The target is a galectin-1-like protein from Metatheria, the marsupial lineage: MSSFRDPAQPGESQQHCSFSLMAEDLVTCNLDIKPGVCIKIVGDVPPEAKHFVLDLGKDPDNIGLNFNPRFKYLKDTKIIICNSKKDKVSGKDQKVKQFPFEPGKAVEVSITFETMHFKVKLPNGYEFTFPNRLQLEKINYLAMSGDIKFKSLTLD

The starting design is a 67-residue minibinder: MERRRRERDGFIFEYFLDNGTVELRIRPKDPDDPSPPIIIEFKDPSDLDDLERPENLEKLAAFLRRR

The predicted pose of the binder on its target:
């Protein structure tokens, strides 16, 4: 019996959802992601990328983390902008100057949803937090858009 | 609008295809389960058959069972 020393079935019973697919945009609803879950997104950034966006929240009008790396967008160059949105109203920007992303290359971002904040891990190992301003108890909405092509999503 | 349907591991996977957009809705097979469907939308996916691969459906079902 393959599980008599291992209480779980082999393979995926110990892991959250993971799938791989190339696509322009990704939008998900009703995910029910609870605190402690790590969200990992991999995508390809085109050579002339200006910015991309990852939104984590309740719905499009209530975003706990709007994660917006800006290569060259508006007045910003190579800076990450993080913000929140409550009832369609944006909060105050948090600027992150570490920018380990390059146009024309793949990017990987890991975000752990926790009770008090989002913990963001960048490809170069730099980590930072963004406060859970909306006091979300779960993440139901995940969207990726802008100058990035979706490759994979892992919920751990 | 094209539709595809798969049933696996107690869930119904419905794919709605419209002009380069694919919407995947995943809901419990049990009609008495009130859980709202998970909705995943892909714009211009590279290969729709990859979305229907048993490996991908099994991973999604495993995630749903843990909720």

The site spans target residues C17 to K34, together with L155. It comprises strand segments at C17–L21, L26–C29 and L155, and loops at M22–D25 and N30–K34. Every structure and every change in binding described here comes from a computational model that scores predicted interfaces, and none is measured. All substitutions are in the binder, and each variant is made from and compared with the working design, the best one so far. At first this is the starting design, which the model cannot place reliably on the target.

The first variant carries F63S in helix 2, where the phenylalanine has no contacts that can be assigned. It is about as likely to bind as the starting design, by the model, and is not kept. Its placement is equally uncertain, so exchanging the ring for a small polar group reveals little about this position.

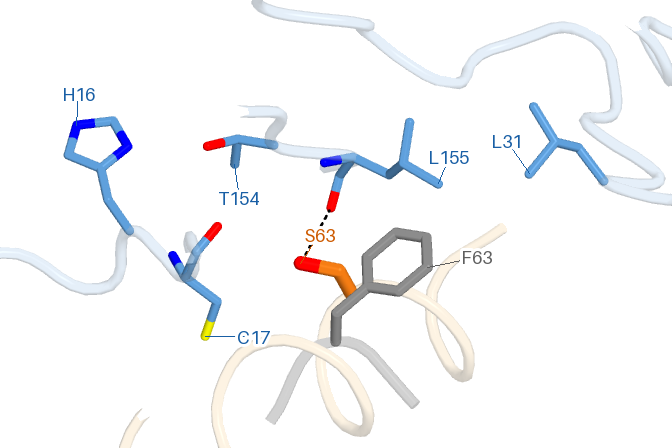
F63S is shown near target C17, L31 and L155, with the old side chain in gray, the new one in orange and target residues in blue. Each close-up shows one of several predicted models, with close polar atoms joined by dashes; the description keeps to bonds found in a majority of the models.

The next variant combines P36Y in a loop with L51A in helix 1, neither at a position with known contacts. The pair is predicted to impair binding, and the binder still has no dependable placement. A less rigid loop or the loss of hydrophobic bulk from the helix could be responsible, but the two cannot be separated.

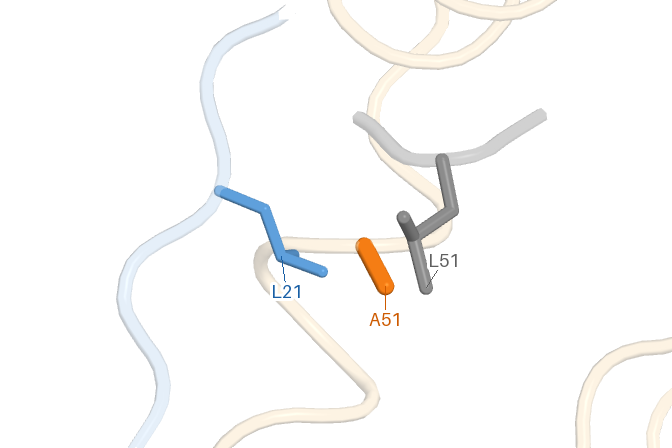
L51A is shown with target L21.

I40R replaces an isoleucine in strand 4, also without assigned contacts. This variant is inferior by the score and remains unsettled on the target. No contacts explain the result, although a long, charged side chain is generally a poor stand-in for a branched hydrophobic one.

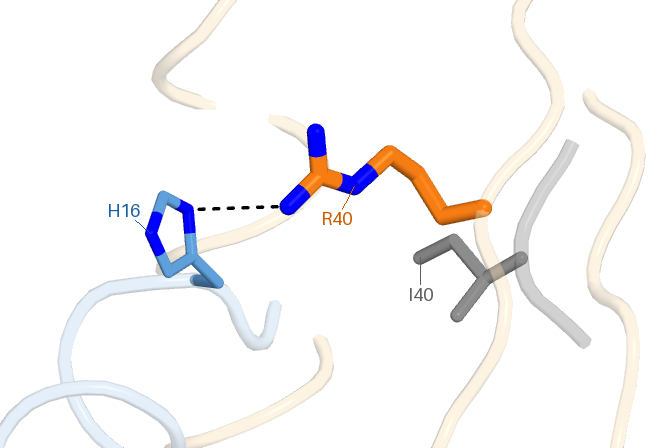
I40R is shown with target H16, with the old binder overlaid on the new pose.

K59S shortens a lysine in helix 2 whose partners are likewise undefined. The substitution is predicted to improve binding, and the variant becomes the working design. The model now places the binder with confidence, with S59 resting against target C17 and S18 and hydrogen bonding to the S18 backbone. A small side chain probably lets the helix approach this strand closely, while the hydroxyl supplies a partner for its backbone.

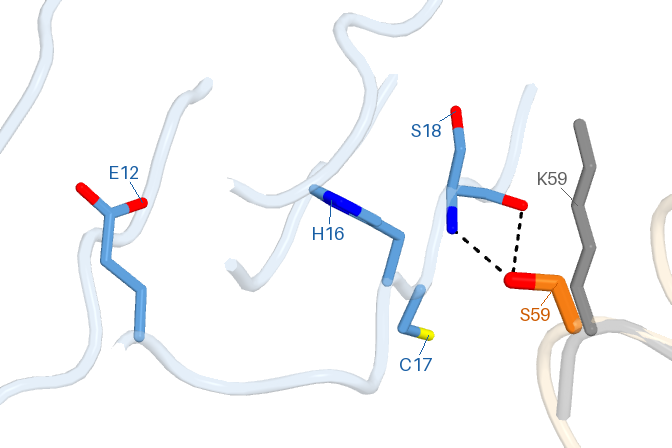
K59S is shown with target E12, H16, C17 and S18.

D47P alters a loop aspartate that makes no consistent contact with the target. The score is essentially unchanged, and the variant is set aside. The proline also stays clear of the target. Elsewhere, binder F42, D44 and R66 lose contact with target F19, E24 and Q15, respectively, which suggests that these particular contacts matter little in this design.

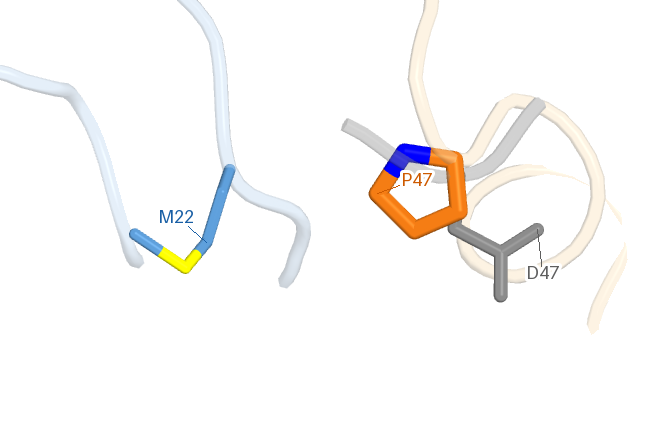
D47P is shown with target M22.

In strand 4, I38 lies against target L31, and I38K replaces it with lysine. The variant is less likely to bind, by the model, and can no longer be positioned reliably. A charge is probably unwelcome beside the leucine, though it could also disturb the binder's own packing.

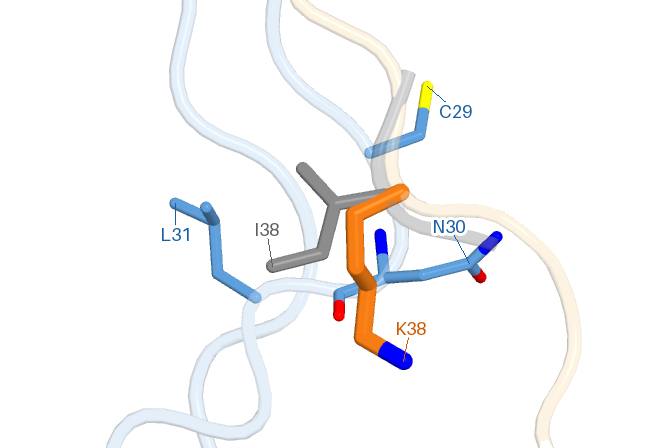
I38K is shown with target C29, N30 and L31, with the variant overlaid on the earlier design's pose.

K43M changes a strand 4 lysine that touches target D25 and forms backbone hydrogen bonds with target E24 and D25. It is expected neither to help nor to hurt, and K43 stays. Methionine reproduces the same contacts. Backbone bonds do not require a particular side chain, and the lysine's charge apparently adds little despite its acidic neighbours.

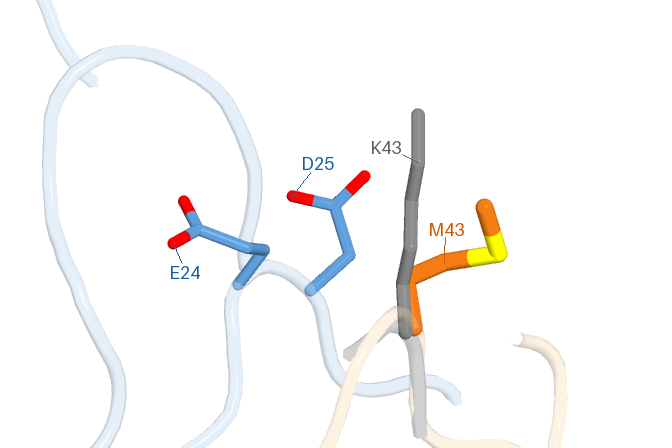
K43M is shown with target E24 and D25.

D44R and S59L are tested together. Loop residue D44 touches target E24, while S59 contacts target C17 and S18 and bonds to the S18 backbone. The combination is expected to hurt binding, and the binder's placement becomes uncertain. Leucine removes the hydroxyl and may crowd the target strand, which would fit the result of K59S, but a contribution from D44R cannot be excluded.

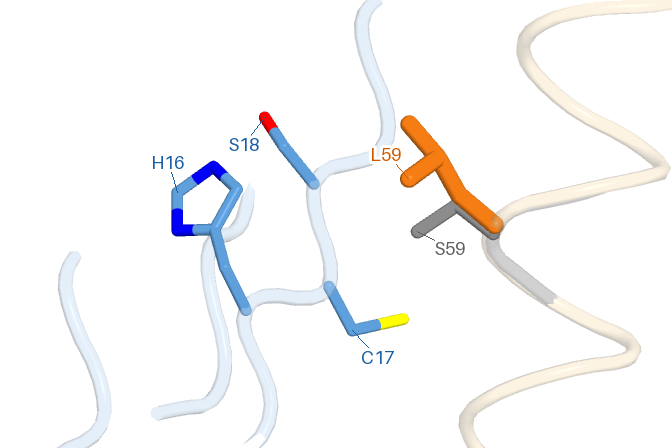
S59L is shown with target H16, C17 and S18.

F63L returns to helix 2, where the phenylalanine now sits against target C17, L31 and L155. This variant is superior by the score and takes over as the working design. L63 contacts target F19 and L155. Binder S59 also reaches target F19, A62 reaches C17 and R66 reaches L155, while binder I38 loses target L31 and R66 loses Q15. Leucine remains hydrophobic but is less bulky than the ring, which seems to let the helix settle more closely onto this nonpolar patch.

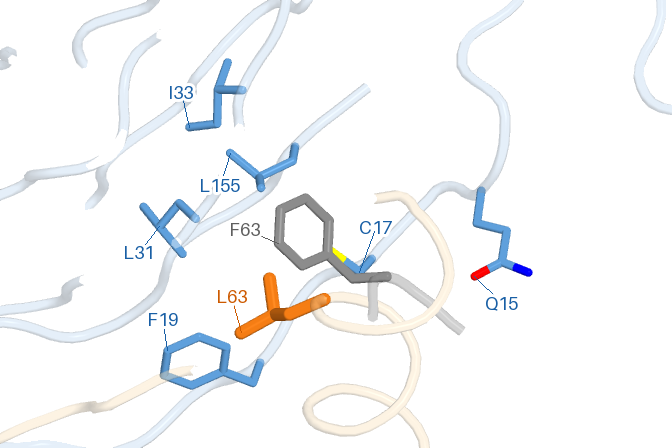
F63L is shown with target Q15, C17, F19, L31, I33 and L155.

Near the end of helix 2, R66 hydrogen bonds to the backbone of target Q15 and lies against target C17 and L155. With R66F, predicted binding stays about level, so the arginine is retained. The ring spreads over target Q15, H16, C17, V37, L155 and D156, but the hydrogen bond is gone and binder L63 parts from target L155. The wider coverage may simply offset these losses.

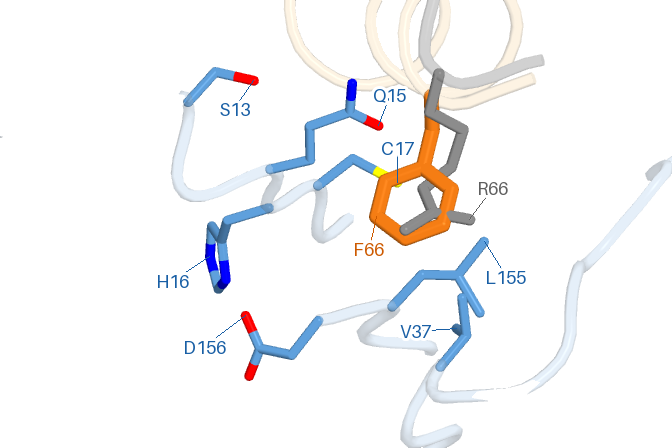
R66F is shown with target Q15, H16, C17, V37, L155 and D156.

N56R replaces a helix 2 asparagine that hydrogen bonds to the backbone of target S20. It is predicted to impair binding severely, and the model no longer finds a trustworthy arrangement for the complex. Arginine can also donate hydrogen bonds, but it is probably too long for a gap that a short amide spans.

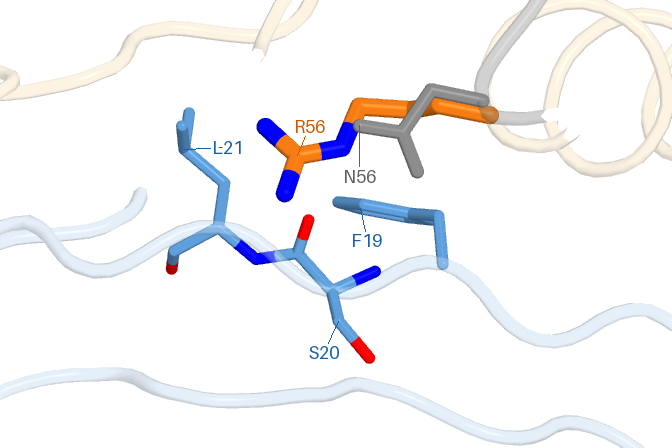
N56R is shown with target F19, S20 and L21, with the variant overlaid on the earlier design's pose.

R65Y changes a helix 2 residue that only grazes target Q15. By the model, the variant is less likely to bind. The tyrosine finds no lasting partner on the target, and binder R67 loses its contact with target L31. The cost may therefore be indirect, arising from a change in how the binder's C-terminal end sits.

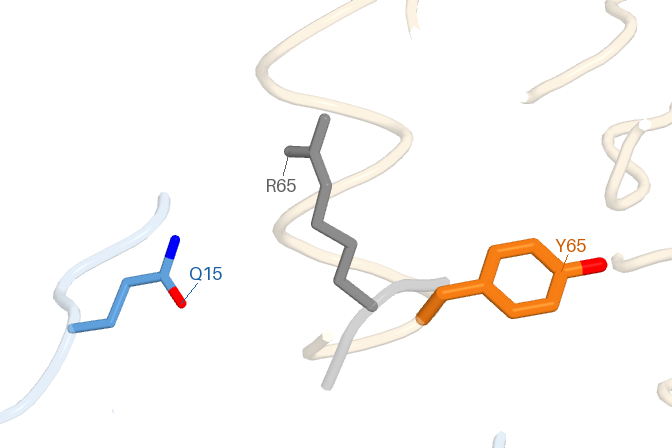
R65Y is shown with target Q15.

The terminal residue R67 hydrogen bonds to the backbone of target N30 and lies along target L31 and D32. Substituting valine, R67V, is expected to hurt binding. V67 keeps only the D32 contact, and although binder I38 regains target L31, this does not compensate. Valine appears to lack both the reach and the polar tip that suit arginine to this target loop.

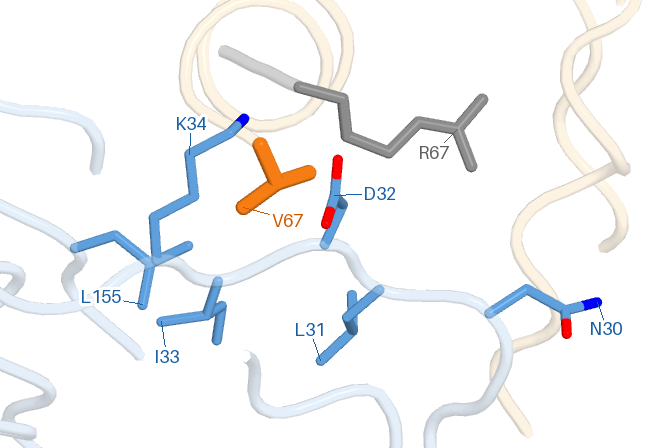
R67V is shown with target N30, L31, D32 and K34.

L63V shortens the helix 2 leucine that contacts target F19 and L155. The variant is inferior by the score. Valine touches target C17 and L155 but not F19. Phenylalanine at this position also misses F19, so leucine's advantage over both may lie in reaching that ring. Valine's weaker preference for helices could add to the penalty.

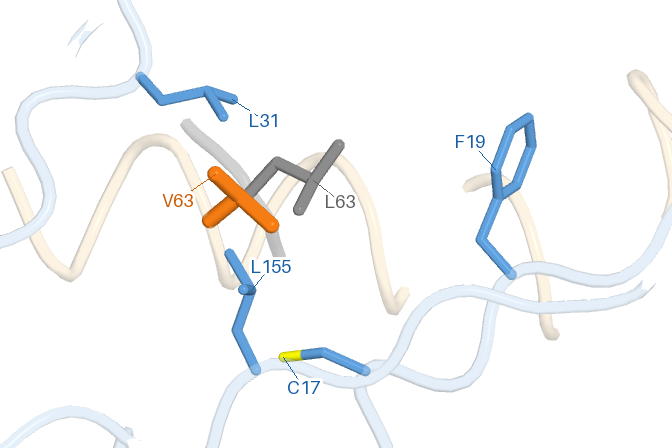
L63V is shown with target C17, F19, L31 and L155.

In strand 4, I39 pairs with target C29 through backbone hydrogen bonding. I39V makes no appreciable difference to the score and is not carried forward. Valine preserves the pairing, as is reasonable for another β-branched residue that favors strands. The position seems to contribute mainly through its backbone.

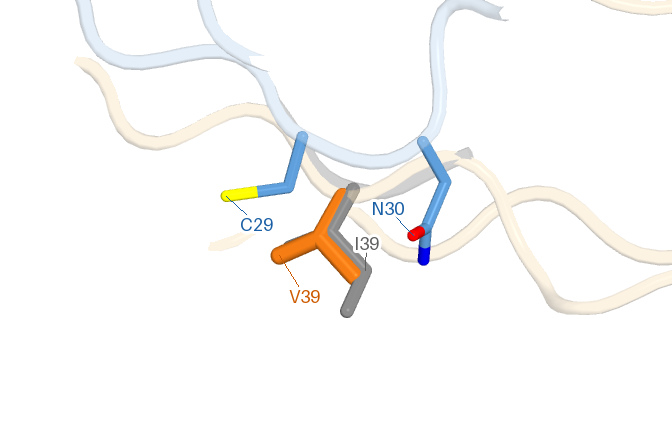
I39V is shown with target C29 and N30.

F42N and S59I are introduced as a pair. F42, in strand 4, nestles among target F19, L21, A23 and L26, and S59 touches target F19 and bonds to the backbone of target S18. This variant is much less likely to bind, by the model, and has no reliable placement. Asparagine puts a small polar group into a hydrophobic cluster, while isoleucine adds bulk and removes the hydroxyl at position 59. Either could account for the loss, and neither is tested alone.

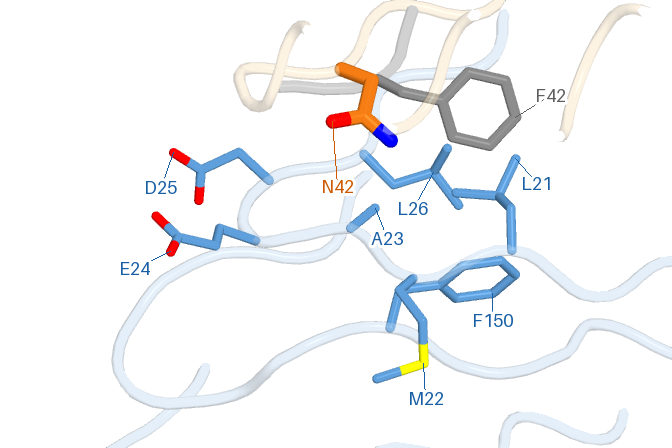
F42N is shown with target L21, A23, L26 and F150.

E41S and K43R both fall in strand 4. E41 pairs with the backbone of target V27, and K43 pairs with the backbones of target E24 and D25 while touching D25. Together they are predicted to improve binding greatly, and both enter the working design. S41 keeps the V27 pairing. R43 keeps the backbone bond to E24, lies against that residue and forms salt bridges with E24 and D25.

The gain comes even though binder F42 loses target F19, L63 loses target L155, and D44 trades its packing against target E24 for a close approach of like charges. Arginine's broad guanidinium group plausibly engages the acidic loop in a way that neither lysine nor methionine does. Removing the negative charge of E41 may also help, so the credit belongs to the pair.

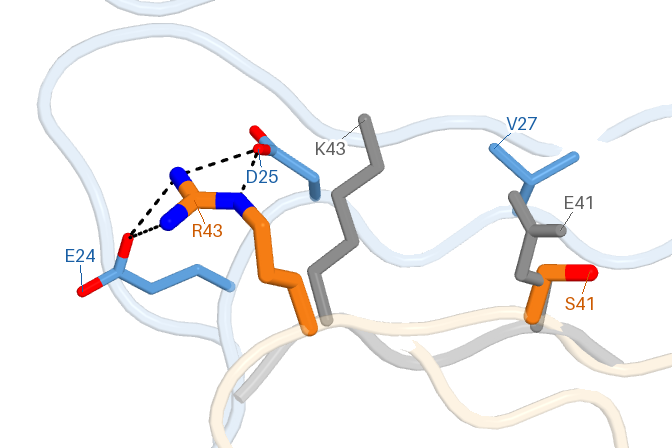
K43R and E41S are shown with target E24, D25 and V27.

L51Y enlarges the helix 1 leucine that rests on target L21. The result is markedly inferior by the score. The binder moves on the target, and Y51 meets target F150 instead. Binder L63 picks up target L31 and L155, but R43 loses its packing against target E24, and R66 loses target C17 and a hydrogen bond to the L31 backbone. Tyrosine is probably too large for the space beside L21. The earlier variant containing L51A is consistent with a preference for leucine, though it also carries P36Y.

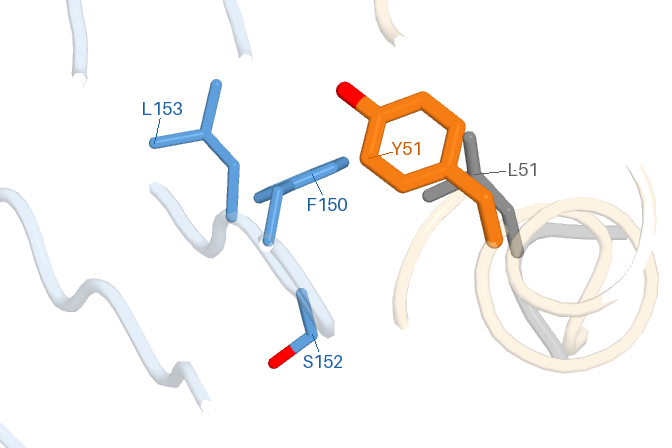
L51Y is shown with target F150, S152 and L153, with the old binder overlaid on the new pose.

R67N revisits the terminal arginine, which still bonds to the backbone of target N30 and contacts target L31 and D32. This substitution is expected to hurt binding substantially. Like valine, asparagine retains only D32. Binder R66 also loses target C17 and its hydrogen bonds to the backbones of target L31 and D32, losses that new contacts from binder S46 to target M22 and from L63 to target L31 do not repay. Since a polar and a nonpolar replacement both fall short, arginine's length and charge are the likely requirements.

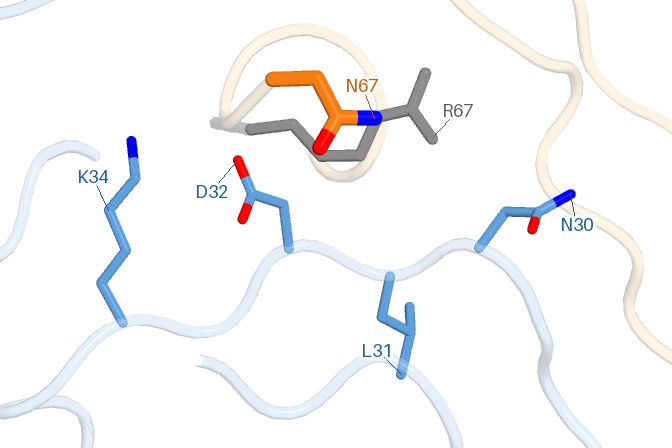
R67N is shown with target N30, L31, D32 and K34.

The best design overall carries E41S, K43R, K59S and F63L. It has a confidently predicted interface and is far more likely to bind than the starting design, by the model.

Its sequence is: MERRRRERDGFIFEYFLDNGTVELRIRPKDPDDPSPPIIISFRDPSDLDDLERPENLESLAALLRRR

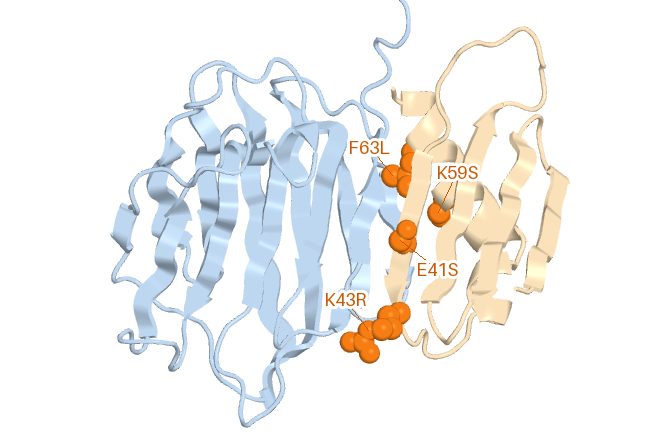
The final complex is shown with the target in pale blue, the binder in pale orange and the side chains that differ from the start as orange spheres.

For this target, the predictions favor a binder that pairs a strand with the target's backbone and covers the hydrophobic surface beside it. Binder I39, S41 and R43 make backbone bonds to target C29, V27 and E24, and S46 extends the pairing to target M22. Position 39 accepts either isoleucine or valine. The hydrophobic cover comes from binder I40 on target F19 and T28, F42 on L21, A23 and L26, L51 on L21, and L60 and L63 on F19. Fit appears to matter as much as hydrophobicity, since leucine is preferred to phenylalanine and valine at position 63 and to tyrosine at position 51. Where helix 2 approaches the target strand, short polar residues are favored, with serine at 59 and asparagine rather than arginine at 56.

At the two ends of the site, the predictions favor long, basic side chains. Binder R43, in combination with S41, engages the acidic target pair E24 and D25, and binder R67 holds the target loop from N30 to D32. Binder R66 supports that end, although phenylalanine scores similarly there in an earlier design. The changes to avoid, by the model, are positive charges at positions 38 and 40, bulky residues at 51 and 56 and probably 59, tyrosine at 65, and a shorter side chain at 67.